Nanobody design against a PadR transcription regulator

The target is a PadR N-terminal domain-containing transcription regulator from Alphaproteobacteria: MDIAAWQTQLRKGAAELAVLSVLGRGERYGLQLLHAVNAAGELVTEGGLYPLLSRLEKSGRIAARWDVPATGNPRKFYTLTDEGRRLAAEMRAGWIAFRTTIATIVEQEDEHGA

The starting binder is a nanobody: QVQLVESGGGSVQAGGSLRLSCAASGYVSSIPAIAWFRQAPGKGDERVAVINRESGLTNYADSVKGRFTISQDNAKNTVYLQMNSLKPEDTALYYCASLGERGLDHVFQNWGQGTQVTVSS

The target site combines a helical surface, including Leu31, Glu46 and Tyr50, with two strands bearing Trp66 and Lys76 and the loop between them. All structures and binding outcomes here are computed, not measured. Nanobody numbering is sequential, replacements are always in the binder, and the parent is the best design so far.

1. The first round combines V50A in CDR2 with G100E, L104H and F108L in CDR3. The starting binder cannot be placed reliably on the target, so its contacts are unknown. Our model suggests that these replacements hinder recognition, and the parent stays. The variant's placement is also uncertain, leaving no structural explanation.

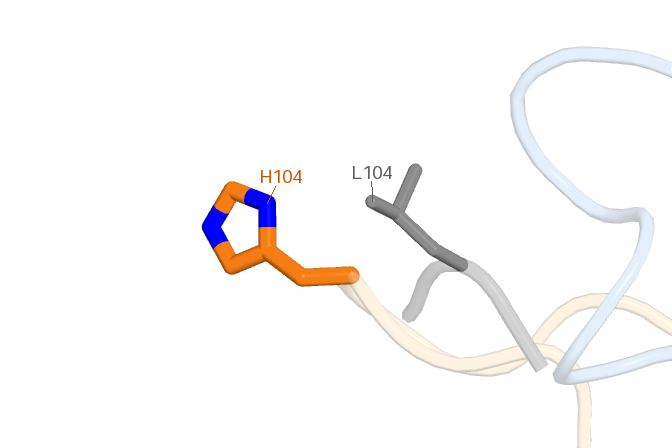
L104H, with the old binder overlaid on the new pose and no target residue near enough to draw; close-ups show old side chains in gray, new in orange and target residues in blue. Throughout, dashed lines are the polar contacts of just the one model drawn; the text goes by what most predictions agree on, which may be fewer bonds.

2. L104D and F108L put a charge at one hydrophobic CDR3 position and shrink another, both without known partners. If they are made, binding is likely to be poorer, so neither is kept. Again there is no dependable pose to interpret.

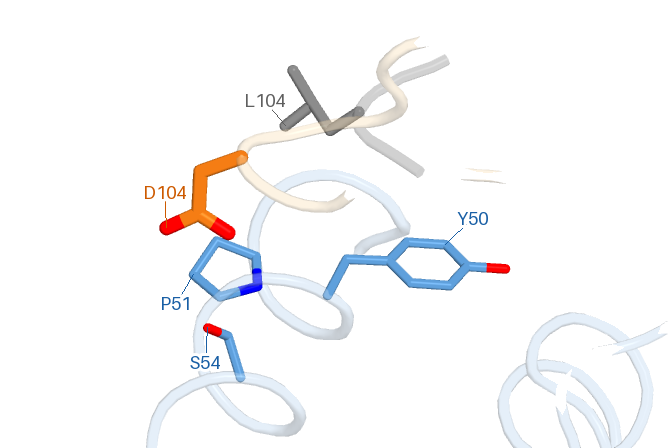
L104D near target Tyr50, Pro51 and Ser54, with the old binder overlaid on the new pose.

3. P32I, N52Q and L99Y alter one residue in each CDR of the still unplaced binder. Next to the parent, this variant is predicted to bind worse and is set aside. Its position remains unresolved, and so does the cause.

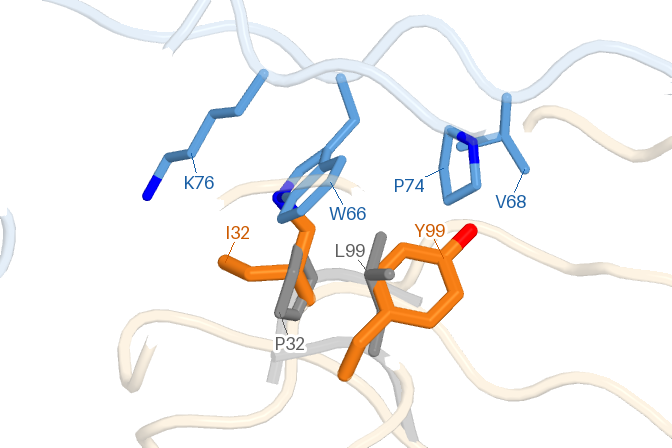
L99Y and P32I near target Trp66, Val68, Pro74 and Lys76, with the old binder overlaid on the new pose.

4. V107T swaps a methyl for a hydroxyl in CDR3, where Val107 has no known contact. Binding is predicted to improve, and the variant becomes the parent. The binder now has a credible pose, yet Thr107 makes no consistent contact with the target. The effect may be indirect, perhaps through loop conformation.

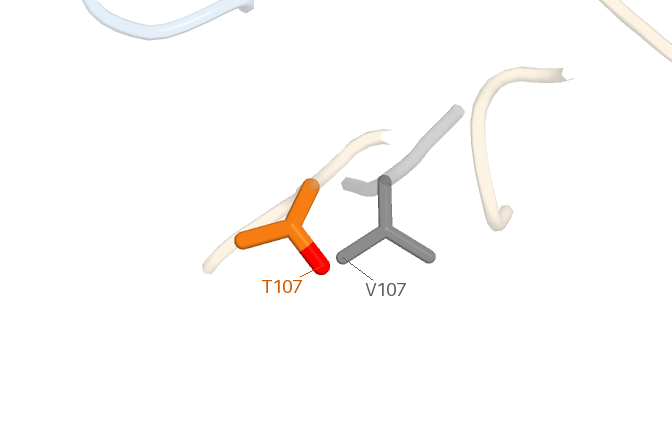
V107T, with no target residue near enough to draw.

5. E101D shortens an acidic CDR3 residue that lies against target Trp66. The variant is expected to keep its affinity, and the parent is unchanged. Asp101 still meets Trp66 and adds a salt bridge to Lys76 and a backbone hydrogen bond with target Tyr50. These contacts do not explain why nothing is gained.

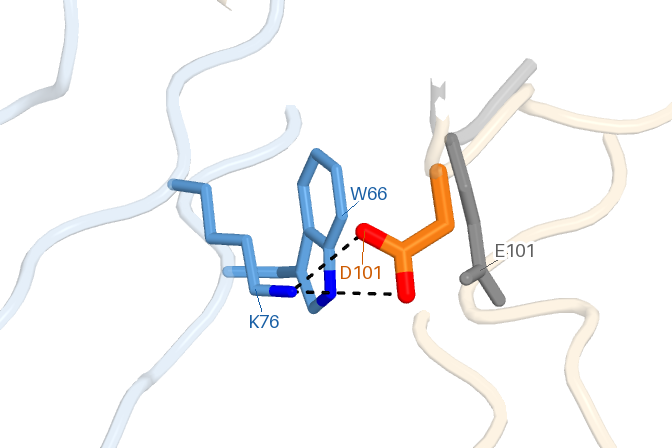
E101D with target Trp66 and Lys76.

6. L99Q, G103S and L104I all fall in CDR3. Leu99 rests on target Trp66 and Pro74, Gly103 grazes Tyr50, and Leu104 nestles among Gly30, Leu31, Leu34, Glu46, Leu49 and Tyr50. Our model suggests that the set severely hinders recognition, and it is dropped. The pose becomes unreliable. A polar residue at 99 or a beta-branched one at 104 could spoil hydrophobic packing, but neither is tested alone.

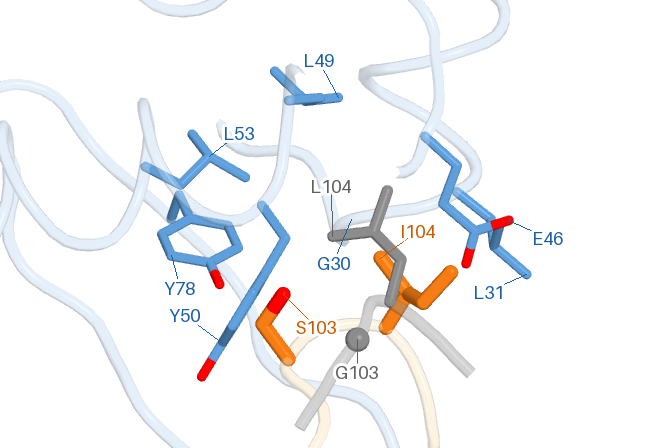
L104I and G103S near target Leu31, Glu46, Leu49 and Tyr50, with the variant overlaid on the parent's pose.

7. P32V changes a CDR1 residue touching target Trp66, and N52L a CDR2 residue hydrogen-bonded to that tryptophan's backbone. With both made, binding is likely to be better, and they are carried forward. Val32 keeps the contact, while Leu52 trades the hydrogen bond for packing against Trp66 and Val68. Binder Leu57 also reaches Val68 and Glu101 pairs with Lys76, though two packing contacts elsewhere disappear. Nonpolar cover probably suits this hydrophobic patch.

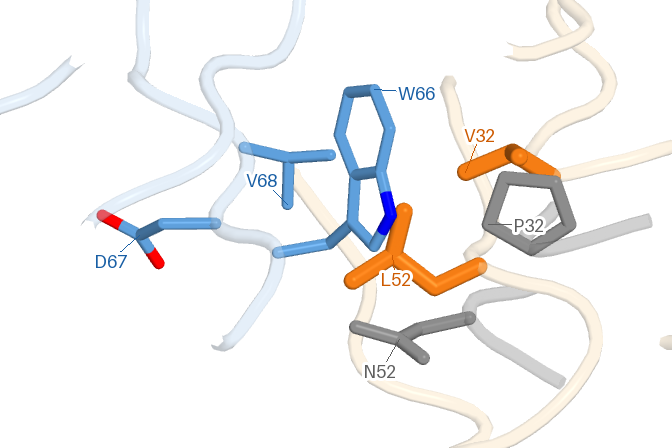
N52L and P32V with target Trp66, Asp67 and Val68.

8. N59W and L104W introduce two tryptophans. In CDR2, Asn59 hydrogen-bonds to the backbone of target Val68 and Pro69 and touches Ala70, while Leu104 occupies the helical pocket. Next to the parent, the variant is predicted to bind far worse and is discarded. No trustworthy pose survives. Crowding of the pocket, loss of the asparagine's hydrogen bonds, or both could be responsible.

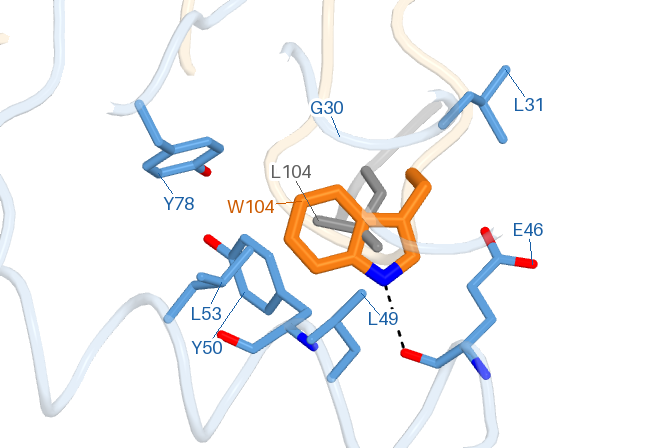
L104W with target Leu31, Glu46, Leu49, Tyr50 and Leu53.

9. This round joins S55T and L57T in CDR2 with E101D and D105I. Ser55 has no lasting contact, Leu57 touches target Val68, Glu101 meets Trp66 and pairs with Lys76, and Asp105 lies against Leu31. The predicted result is better binding, giving a new parent. Neither threonine engages the target. Asp101 keeps the salt bridge and adds a backbone hydrogen bond with Tyr50, although it approaches the like-charged target Glu57. Ile105 offers Leu31 a hydrophobic partner, a plausible source of the gain, but packing shifts elsewhere too and the credit cannot be assigned.

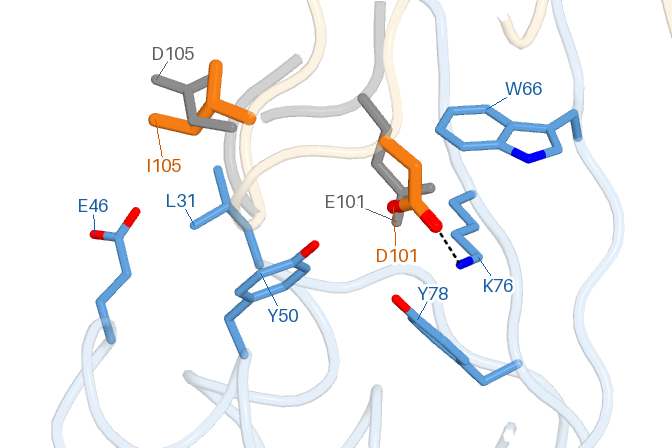
E101D and D105I with target Leu31, Glu46, Tyr50, Trp66 and Lys76.

10. G100P, R102Y and I105P change CDR3 residues that respectively brush target Trp66, brush Tyr50 and lean on Leu31. The variant is expected to lose affinity and is not kept. Tyr102 gains packing and a backbone hydrogen bond with Tyr50, but Pro105 leaves Leu31, and Asp101 loses its packing against Trp66 and Lys76. Two prolines may constrain the loop unfavorably.

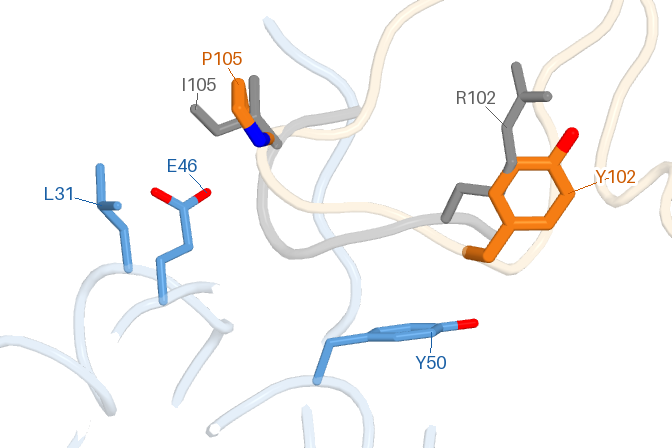
I105P and R102Y with target Leu31, Glu46 and Tyr50.

11. T57L restores the original leucine, alongside G100H and Q109E in CDR3. Of the old residues, only Gly100 touches the target, lightly, at Trp66. Our model suggests that the trio enhances recognition, and it becomes the parent. The new side chains add no direct contacts, but Asp101 gains packing and another hydrogen bond with target Tyr50, and binder His106 reaches Arg75. The benefit may come from a subtly repositioned CDR3.

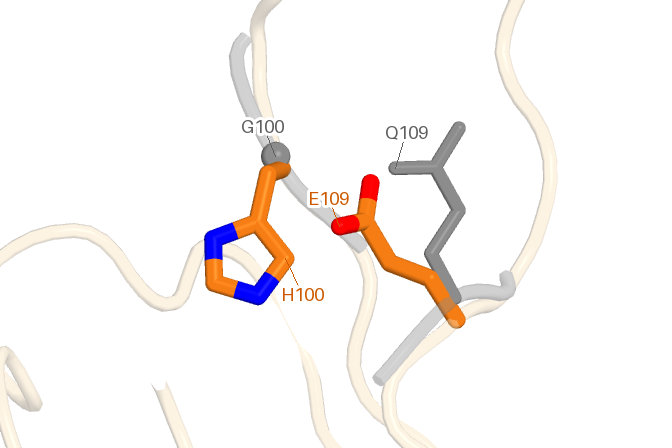
G100H and Q109E, with no target residue near enough to draw.

12. R102H replaces an arginine that only skims target Tyr50. If it is made, binding is likely to be comparable, so the parent stands. His102 is equally peripheral, which probably explains the tolerance, even though binder His106 loses contact with Arg75 and Lys76.

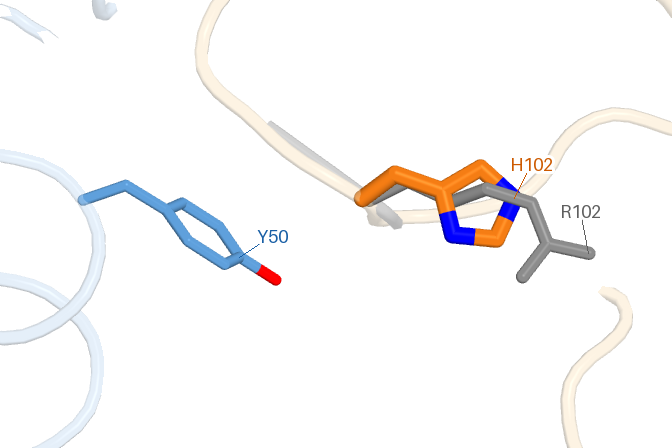
R102H with target Tyr50.

13. D101S replaces the aspartate that hydrogen-bonds to target Tyr50, lies against Trp66 and pairs with Lys76. Next to the parent, the variant is predicted to bind far worse and is rejected. Ser101 holds no stable contact, binder Leu99 leaves Trp66, and new contacts with target Glu46 and Asn73 fail to compensate. Since glutamate and aspartate performed alike in round 5, the carboxylate appears to be what matters.

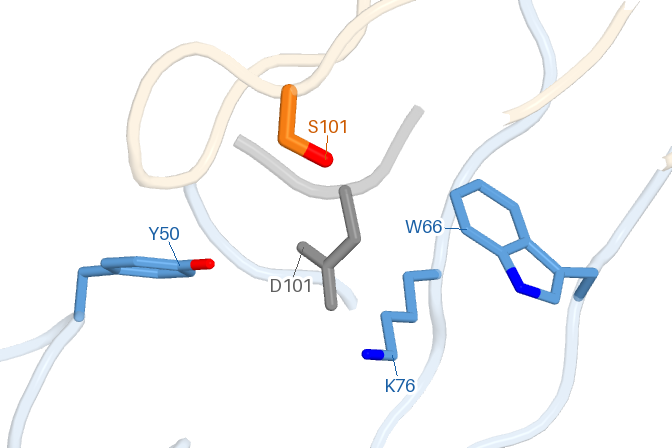
D101S with target Tyr50, Trp66 and Lys76.

14. S29D in CDR1 accompanies R102K and I105N. Ser29 has no regular partner, Arg102 skims target Tyr50, and Ile105 contacts Leu31. The prediction is neither gain nor loss, and the parent is retained. Asp29 stays free, Lys102 remains marginal, and Asn105 just grazes Leu31 and Glu46. Position 105 therefore seems not to require a hydrophobic residue, which tempers that reading of round 9.

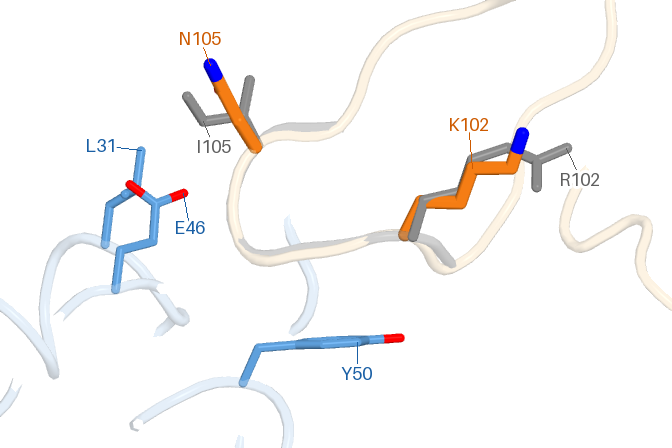
I105N and R102K with target Leu31, Glu46 and Tyr50.

15. E54S removes a CDR2 charge that has no persistent target contact. The variant is expected to keep its affinity and is not adopted. Ser54 also stays clear of the target, a likely reason. Binder His106 exchanges contacts with Pro74, Arg75 and Lys76 for a backbone hydrogen bond with Asn73, at no apparent net cost.

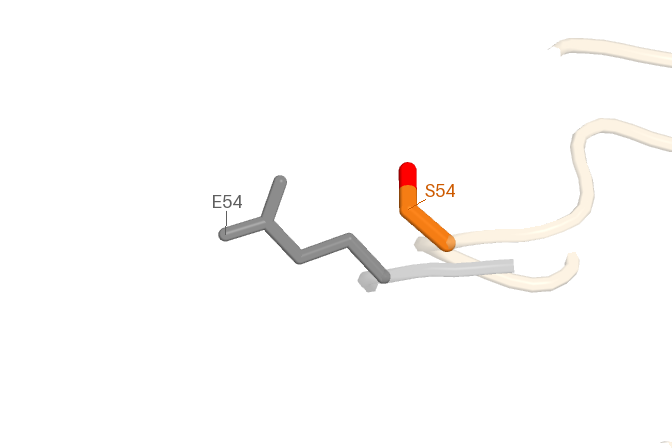
E54S, with no target residue near enough to draw.

16. L99T, D101T, G103A and F108S all alter CDR3. Leu99 covers target Trp66 and Pro74, Asp101 links Tyr50 and Lys76, Gly103 grazes Tyr50, and Phe108 sits on Val68 and Pro74. Our model suggests that the combination greatly hinders recognition, so the parent stays. The variant cannot be placed with confidence. Losing the carboxylate might suffice, given round 13, and two hydrophobic contacts are also at stake.

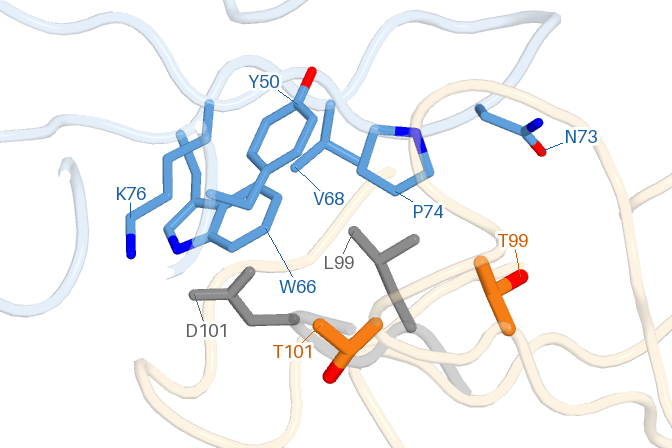
D101T and L99T with target Tyr50, Trp66, Val68, Pro74 and Lys76.

The best design comes from round 11 and carries P32V, N52L, S55T, G100H, E101D, D105I, V107T and Q109E. It has a confidently modelled interface and is predicted to bind far better than the start: QVQLVESGGGSVQAGGSLRLSCAASGYVSSIVAIAWFRQAPGKGDERVAVILRETGLTNYADSVKGRFTISQDNAKNTVYLQMNSLKPEDTALYYCASLHDRGLIHTFENWGQGTQVTVSS

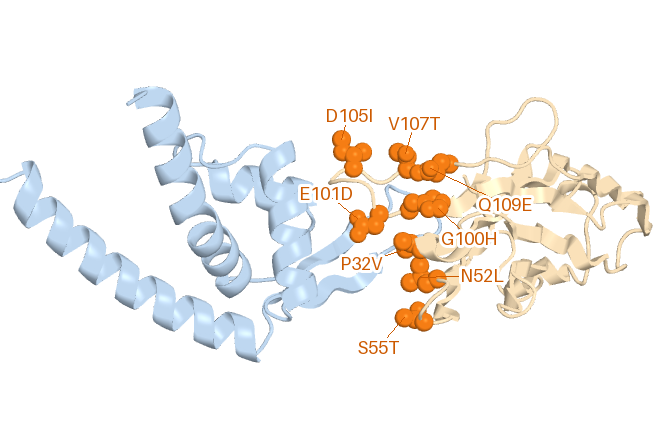
The final complex, with the target in pale blue, the binder in pale orange and side chains that differ from the start as orange spheres.

The predictions favor an acidic residue at binder position 101, pairing with target Lys76 and hydrogen-bonding to Tyr50. They also favor nonpolar cover for target Trp66, Val68 and Pro74, shared among binder Val32, Val50, Leu52, Leu99 and Phe108, with His106 alongside. Binder Leu104 fills the helical pocket, while Asn59 and framework Arg47 hydrogen-bond to the backbone of the target loop. Thr107 is favored despite lacking direct contact, and positions 54, 102 and 105 tolerate some variation.

The clearest thing to avoid is losing the carboxylate at 101. Replacing Leu99, Gly103, Leu104 or Phe108, putting tryptophan at 59, and adding prolines to CDR3 also accompany poorer predicted binding, though only in combinations that leave their individual costs unknown.